Researcher: The target is a DUF4176 domain-containing protein from an unclassified Sarcina: MISRGRFSFRETEEGDENSMTQWSGILPPGSVVMLKGATRRLQIMGLVQANAETKKLYDYCAVPFPEGYAGPNRVIMFQHEDIDRIYAVGHLDEGTYSFLDHAEQRLRDLREGKMTFEEAMRTPWKKGAPNEI

The starting nanobody is: QVQLQESGGGLVQPGGSLRLSCAASGSTSSIFAMGWYRQAPGKQREQVATINLNGVTDYADSVKGRFTISRDNAKNTVYLQMNSLKPEDTAVYYCNAERPVTIFLSRSSWGQGTQVTVSS

In silico complex, binder last:
């Protein structure tokens, strides 16, 4: 088994610098991407974002790479389909995969009307600490 | 704060065209997306089209192929070209500018709205 449905680990075997990562589904925080038509890379900071007035949902928020977070005025929100290229995928472990599954489910629930925006803001991603930033 | 000034609305016959413009002024450096929403009498406000800083667009299904959103890269101005207009497009059209508030939440500034009326 060389895939967990999100990611294929088949790397090149012979010193080839063409490391290719195929990724299916929502990317974890820490991933580095470029959007269609953009000239600057972004690093993904969070998943499942919303506009307070319109309730429009975004898959991601991100900040410029490599500068990082420099306050809310530099944050950009966008959808997975806006991504043109993936430069790096964030750190992957069992916690990451579990979080991505929960984030995708929350996005579906919100889009299908099974969860309200207010419920999502109150519901922590995991038992324990809320999002506190 | 961000101030938004719309222009270009009016009365047009079915099948006609209009072009809306919206210029943003004030504290515009954090705007990451702009767009248009509309509200017809007795209906909820709905998204028509949005465009982000990188030129990526999103359209309501009801306007795909007929409306085109664009922006001027050097300015905080967004345009909505509306072709093949139908009576169902009659509404007040509101310019929208999005800015982040936290890493999880954004907010909008709205224009005053411009009336578009499509009737014979």
């Amino acid at each position: 088994m060389i895939s967990r449905g999100r990611f294929s680990f088949r790397e090149t075997e012979e010193g080839d610098e063409n490391s290719m990562t195929q990724w299916s589904g929502i990317l974890p925080p820490g991933s580095v991407v470029m959007l269609k038509g953009a000239t600057r890379r972004l690093q993904i900071m969070g998943l499942v974002q919303a506009n307070a007035e319109t309730k429009k949902l975004y898959d991601y928020c991100a900040v410029p790479f490599p500068e990082g977070y420099a306050g809310p005025n530099r944050v950009i929100m966008f959808q997975h389909e806006d991504i043109d290229r993936i430069y790096a995928v964030g750190h992957l472990d069992e916690g990451t995969y579990s979080f991505l599954d929960h984030a995708e489910q929350r996005l579906r629930d919100l889009r299908e009307g099974k969860m309200t925006f207010e419920e999502a803001m109150r519901t922590p991603w995991k038992k324990g600490a809320p999002n506190e930033i | 704060q961000v101030q938004l000034q719309e222009s270009g609305g009016g009365l047009v016959q079915p099948g006609g065209s209009l072009r809306l413009s919206c210029a943003a002024s004030g504290s515009t450096s954090s705007i990451f997306a702009m767009g248009w929403y509309r509200q017809a009498p007795g209906k909820q406000r709905e998204q028509v089209a949005t465009i982000n800083l990188n030129g990526v667009t999103d359209y309501a299904d009801s306007v795909k192929g007929r409306f085109t959103i664009s922006r001027d890269n050097a300015k905080n101005t967004v345009y909505l070209q509306m072709n093949s207009l139908k009576p169902e497009d009659t509404a007040v059209y509101y310019c929208n500018a999005e800015r982040p508030v936290t890493i999880f939440l954004s907010r909008s500034s709205w224009g005053q709205g411009t009336q578009v009326t499509v009737s014979s």

Where do they meet?

Modeller: The binder's CDR3 loop pairs with the target strand around Gln49 to Asn51 and reaches target Met45, Val75 and Met77. CDR2 lies near target Lys36, Lys56 and Asp82, and CDR1 near target Asn73. Numbering is sequential along each chain, not an antibody scheme. All structures and binding effects here are computed, presumably sensible guesses rather than measurements.

Researcher: The first round is L105Y in CDR3, where leucine rests against target Ala52 and Phe117. What happens?

Modeller: It is predicted to weaken binding. No reliable pose emerges, but tyrosine may be too bulky here.

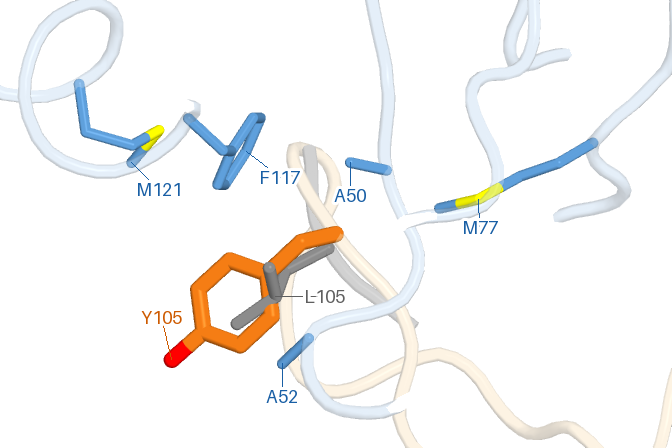
L105Y, with the old side chain gray, the new one orange, and target residues including Ala52 and Phe117 blue. Dashes in these pictures mark polar contacts in a single prediction; the text follows the consensus of the predictions, so the two can differ.

Researcher: And S108N? This CDR3 serine hydrogen-bonds to target Asn51 and, through its backbone, target Glu53.

Modeller: The calculation disfavors it, giving no dependable pose. Perhaps those bonds need serine's short reach.

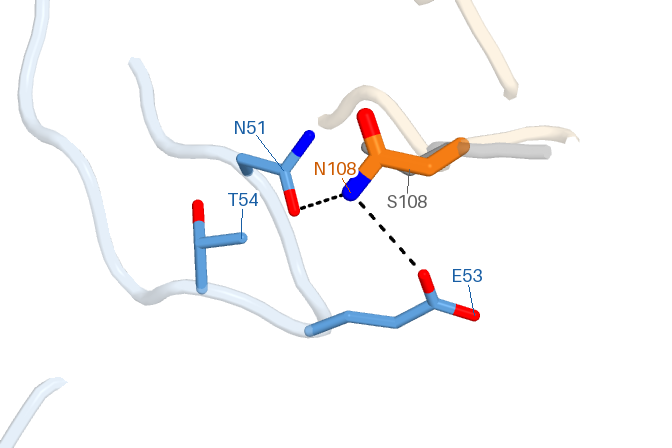
S108N beside target Asn51, Glu53 and Thr54.

Researcher: P100Y replaces a CDR3 proline touching target Pro72, Asn73 and Val75.

Modeller: That is predicted to strengthen binding and becomes the working design. Tyrosine contacts target Met45, Pro72, Val75 and Met77, probably covering more of this hydrophobic patch.

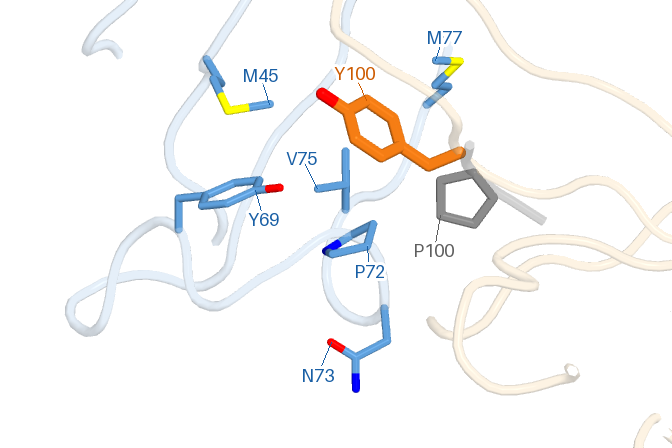
P100Y among target Met45, Pro72, Val75 and Met77.

Researcher: What about N54E+S108N? Binder Asn54, in CDR2, touches target Leu35 and Ala38, while the serine still bonds to target Asn51 and Glu53.

Modeller: The pair is strongly disfavored by the calculation, with no trustworthy pose. S108N was already disfavored alone, so glutamate's share is uncertain.

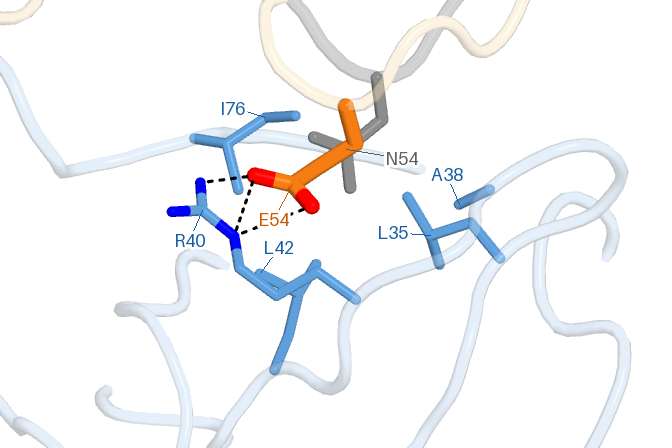
N54E near target Leu35, Ala38 and Arg40.

Researcher: L105G removes the side chain now touching target Ala52, Phe117 and Met121.

Modeller: Predicted binding weakens greatly, and the pose is unresolved. With tyrosine also disfavored, this position seems to suit a medium-sized aliphatic residue.

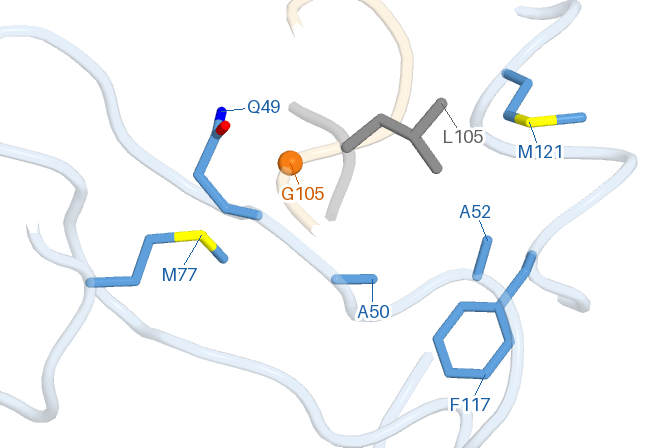
L105G beside target Ala52, Phe117 and Met121.

Researcher: N52M changes a CDR2 asparagine that only grazes target Leu35, Ile76 and Met77.

Modeller: The calculation favors it, so it joins the working design. Methionine lies against target Tyr58 and Met77, plausibly suiting these largely nonpolar neighbours better than an amide. Binder Ser29 and Thr102 also gain backbone hydrogen bonds.

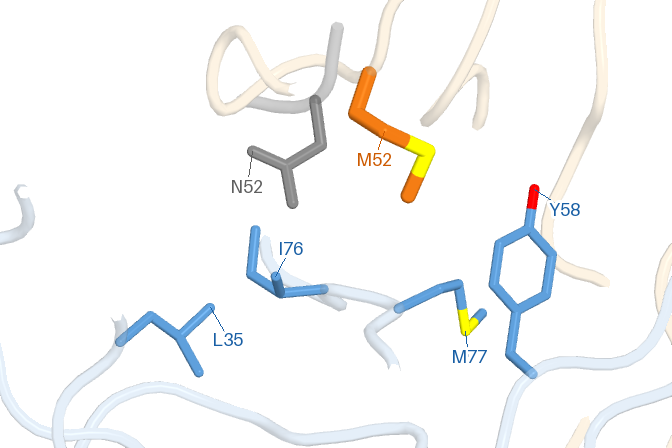
N52M near target Tyr58, Ile76 and Met77.

Researcher: How does S29E+N54E+T102F+I103F fare? Binder Ser29 in CDR1 and Thr102 in CDR3 make those bonds to target Asn73 and Gln49, respectively. Binder Asn54 skims target Leu35 and Ile76, and Ile103 touches target Met45.

Modeller: It is predicted to weaken binding greatly. The glutamates touch target Asn73 and Ala38, but both backbone bonds disappear, neither phenylalanine packs well, and binder Asp58 loses its salt bridge to target Lys56. No single mutation can be blamed.

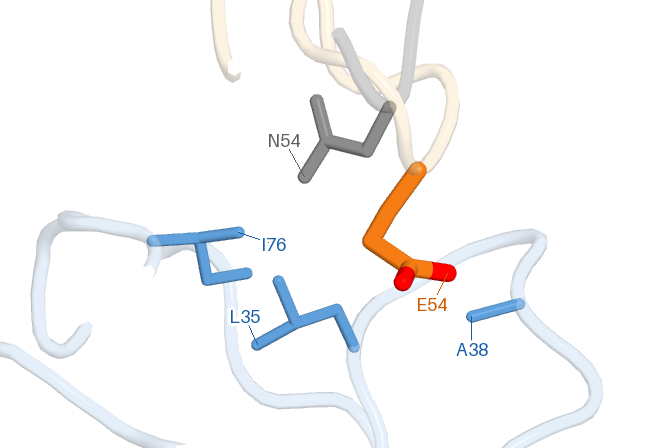
N54E beside target Leu35, Ala38 and Ile76.

Researcher: Next is V56L+F104H. In CDR2, Val56 has no stable contact. In CDR3, Phe104 touches target Leu47 and Trp125, with backbone bonds to target Gln49 and Ala50.

Modeller: The pair is favored by the calculation and carried forward. Leucine reaches target Asp82. Histidine keeps the target Ala50 and Trp125 contacts and hydrogen-bonds to the backbone of target Leu47 and Val48. Longer reach, a polar ring or both could be responsible.

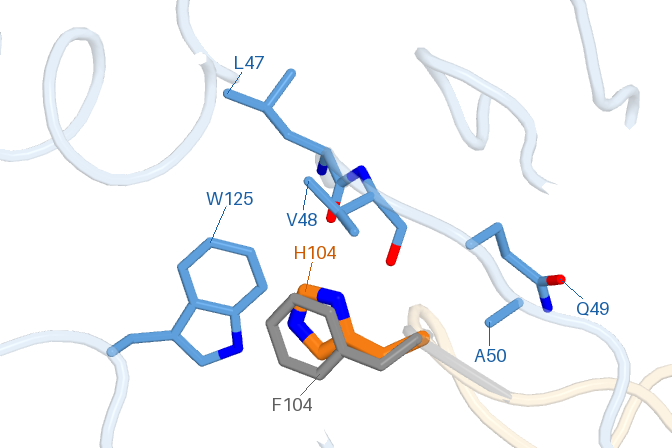
F104H alongside target Leu47, Val48, Ala50 and Trp125.

Researcher: And T50L+N54D+Y100V+S108T? Binder Thr50, in CDR2, brushes target Lys56 and Tyr58, and Asn54 touches target Ile76. Binder Tyr100 covers target Tyr69, Pro72, Val75 and Met77, and Ser108 bonds to target Asn51 and Glu53.

Modeller: Binding is expected to weaken sharply. Without a credible pose, contacts cannot explain why.

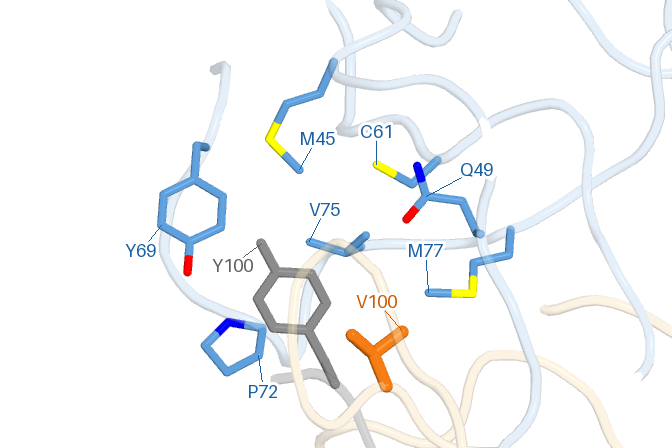
Y100V among target Tyr69, Pro72, Val75 and Met77.

Researcher: Then comes S29A+T50Q+H104Y+L105I. The serine bonds to target Asn73, the threonine skims target Lys56 and Tyr58, the histidine bonds to the target strand, and the leucine contacts target Gln49 and Phe117.

Modeller: Predicted binding is about unchanged, so the working design stays. Alanine keeps the backbone bond, glutamine hydrogen-bonds to target Lys56 and Tyr58, and isoleucine touches target Met121. Tyrosine loses the bonds to target Leu47 and Val48, so gains and losses may cancel.

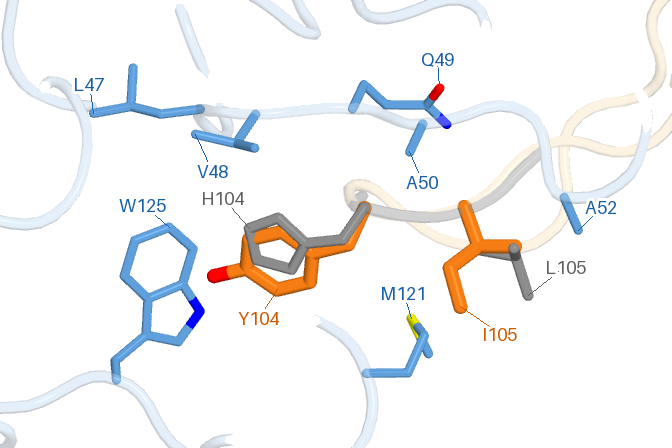
H104Y+L105I near target Val48, Met121 and Trp125.

Researcher: What of S29V+L56R+N96V+L105S? Binder Ser29 and Leu105 start with those same contacts, Leu56 touches target Asp82, and Asn96 in CDR3 grazes target Thr54.

Modeller: The calculation strongly disfavors it. Arginine forms a salt bridge with target Asp82 and binder Val29 keeps its backbone bond, but binder Val96 finds no steady partner and serine loses target Phe117. That loss echoes L105G, though its effect is not isolated.

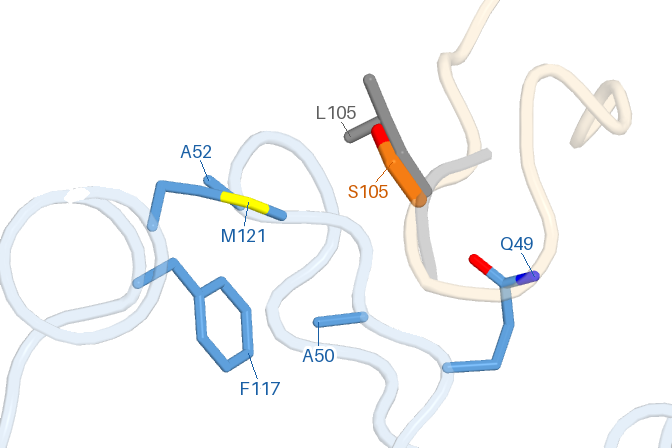
L105S near target Gln49, Phe117 and Met121.

Researcher: Y100P restores proline where tyrosine covers target Tyr69, Pro72, Val75 and Met77.

Modeller: That is predicted to weaken binding substantially. Proline retains only target Pro72 and Val75, presumably leaving the patch less covered.

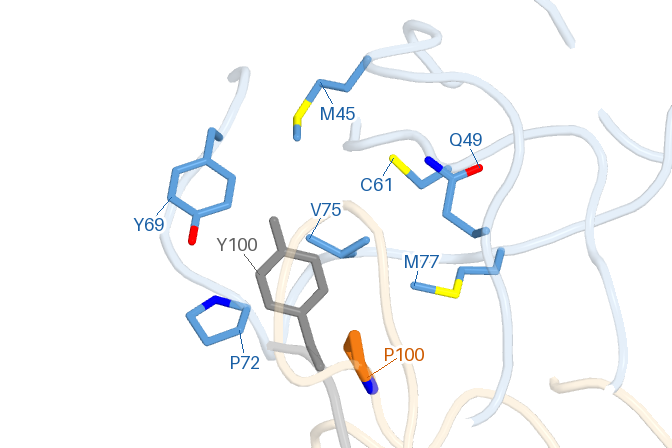
Y100P among target Tyr69, Pro72, Val75 and Met77.

Researcher: And G55T+Y100P+I103L+L105I? In CDR2, Gly55 has no steady partner. Binder Tyr100 covers that patch, Ile103 touches target Met45 and Gly46, and Leu105 contacts target Gln49 and Phe117.

Modeller: Together they are predicted to strengthen binding, and all enter the working design. Threonine hydrogen-bonds to the backbone of target Lys36. Proline touches only target Val75, and binder Ile105 makes glancing contacts. However, binder Leu103 spreads over target Met45, Cys61, Tyr69 and Val75, with a backbone bond to target Gln49. It may take over tyrosine's role, although this round cannot assign credit.

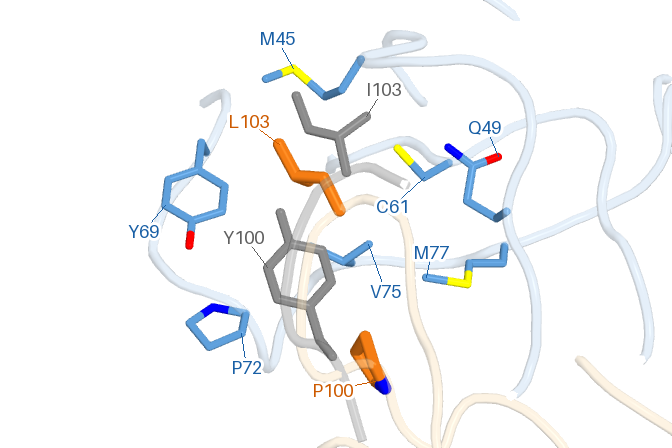
Y100P+I103L among target Met45, Cys61, Tyr69 and Val75.

Researcher: Consider M52K+L103F+H104F+I105L. Binder Met52 and Ile105 now touch the target only lightly, Leu103 covers the patch, and His104 bonds to target Val48 and Ala50.

Modeller: This set is heavily disfavored by the calculation. Lysine sits near target Lys56, suggesting repulsion. Binder Phe103 loses target Cys61 and Val75, and Phe104 loses the bond to target Val48. Any of these might outweigh leucine's renewed packing against target Ala52 and Phe117.

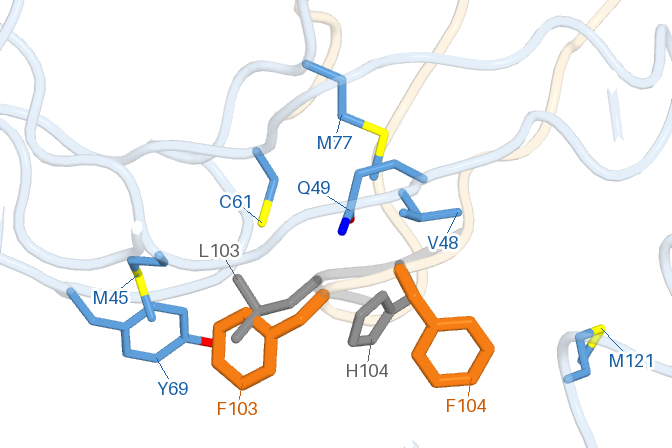
L103F+H104F near target Met45, Val48, Cys61 and Met121.

Researcher: How about L53F+R107T? In CDR2, Leu53 touches target Leu35. In CDR3, Arg107 rests on target Ala52 and forms a salt bridge with target Glu53.

Modeller: Modelled binding stays roughly level, and neither is kept. Phenylalanine adds target Gly37 and Ala38, while threonine replaces the salt bridge with a hydrogen bond, possibly an even trade.

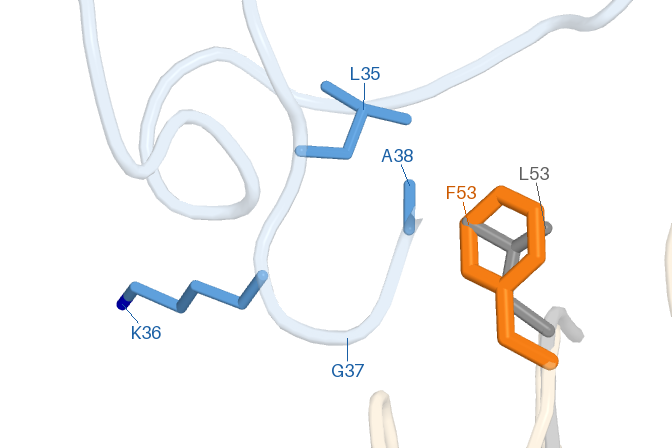
L53F beside target Leu35, Gly37 and Ala38.

Researcher: L56G changes the leucine now lying against target Leu35, Lys36 and Asp82.

Modeller: It is predicted to weaken binding. Glycine merely brushes target Asp82, so lost packing is the likely cost.

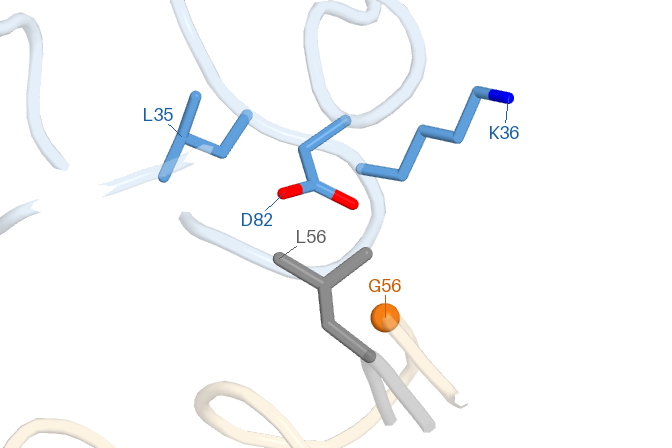
L56G near target Leu35, Lys36 and Asp82.

Researcher: And L56Y, starting from those same contacts?

Modeller: The calculation disfavors it strongly. Tyrosine keeps target Lys36 and Asp82, but both it and binder Leu53 lose target Leu35. The ring may disturb their shared packing.

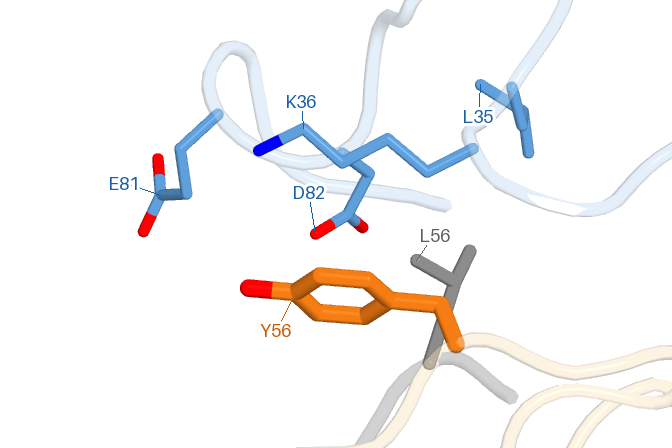
L56Y near target Leu35, Lys36, Glu81 and Asp82.

Researcher: What about T55I+E98D+P100A+L103V? Binder Thr55 bonds to target Lys36, and Glu98 in CDR3 to target Asn51 and Tyr58. Binder Pro100 touches target Val75, and Leu103 covers the hydrophobic patch.

Modeller: Predicted binding is much weaker, with no reliable pose. Losing a hydroxyl and trimming the other side chains could each contribute.

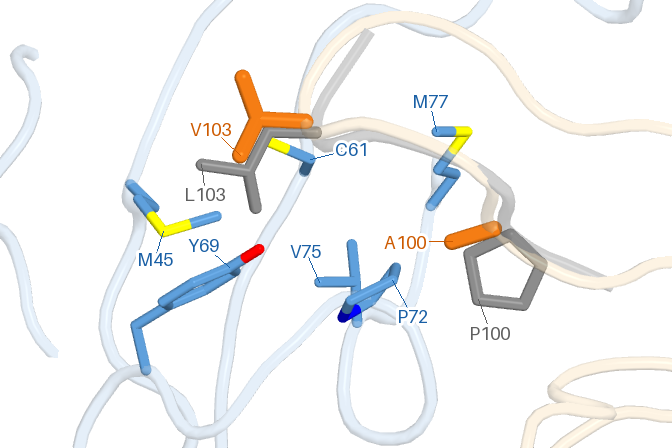
P100A+L103V among target Met45, Cys61, Tyr69 and Val75.

Researcher: Which design comes out best overall?

Modeller: The one from round thirteen, carrying N52M+G55T+V56L+I103L+F104H+L105I, with the original Pro100 restored. Its interface is confidently modelled, and it is strongly favored over the start: QVQLQESGGGLVQPGGSLRLSCAASGSTSSIFAMGWYRQAPGKQREQVATIMLNTLTDYADSVKGRFTISRDNAKNTVYLQMNSLKPEDTAVYYCNAERPVTLHISRSSWGQGTQVTVSS

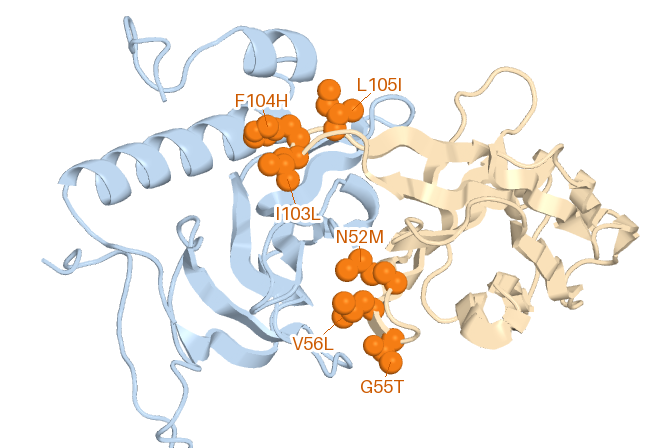
The final complex, with the target pale blue, the binder pale orange and side chains differing from the start as orange spheres.

Researcher: What does this target want from a binder?

Modeller: The predictions favor CDR3 pairing its backbone with target Ala50 and Ala52 through binder positions 104 and 106. Binder Glu98 and Ser108 supply hydrogen bonds nearby, and His104 adds one to the target backbone. The hydrophobic patch around target Met45, Tyr69 and Val75 appears to need cover, from binder Tyr100 or, in the best design, Leu103.

In CDR2, they favor methionine over asparagine at 52 and leucine at 56, in a design where Thr55 bonds to target Lys36 and Asp58 pairs with target Lys56. Binder position 105 suits leucine or isoleucine. Support for Thr55, Leu103, His104 and Ile105 comes only from combined mutations.

They argue against glycine or tyrosine at binder positions 56 and 105, asparagine at 108, uncovering the hydrophobic patch and, more tentatively, positive charge beside target Lys56.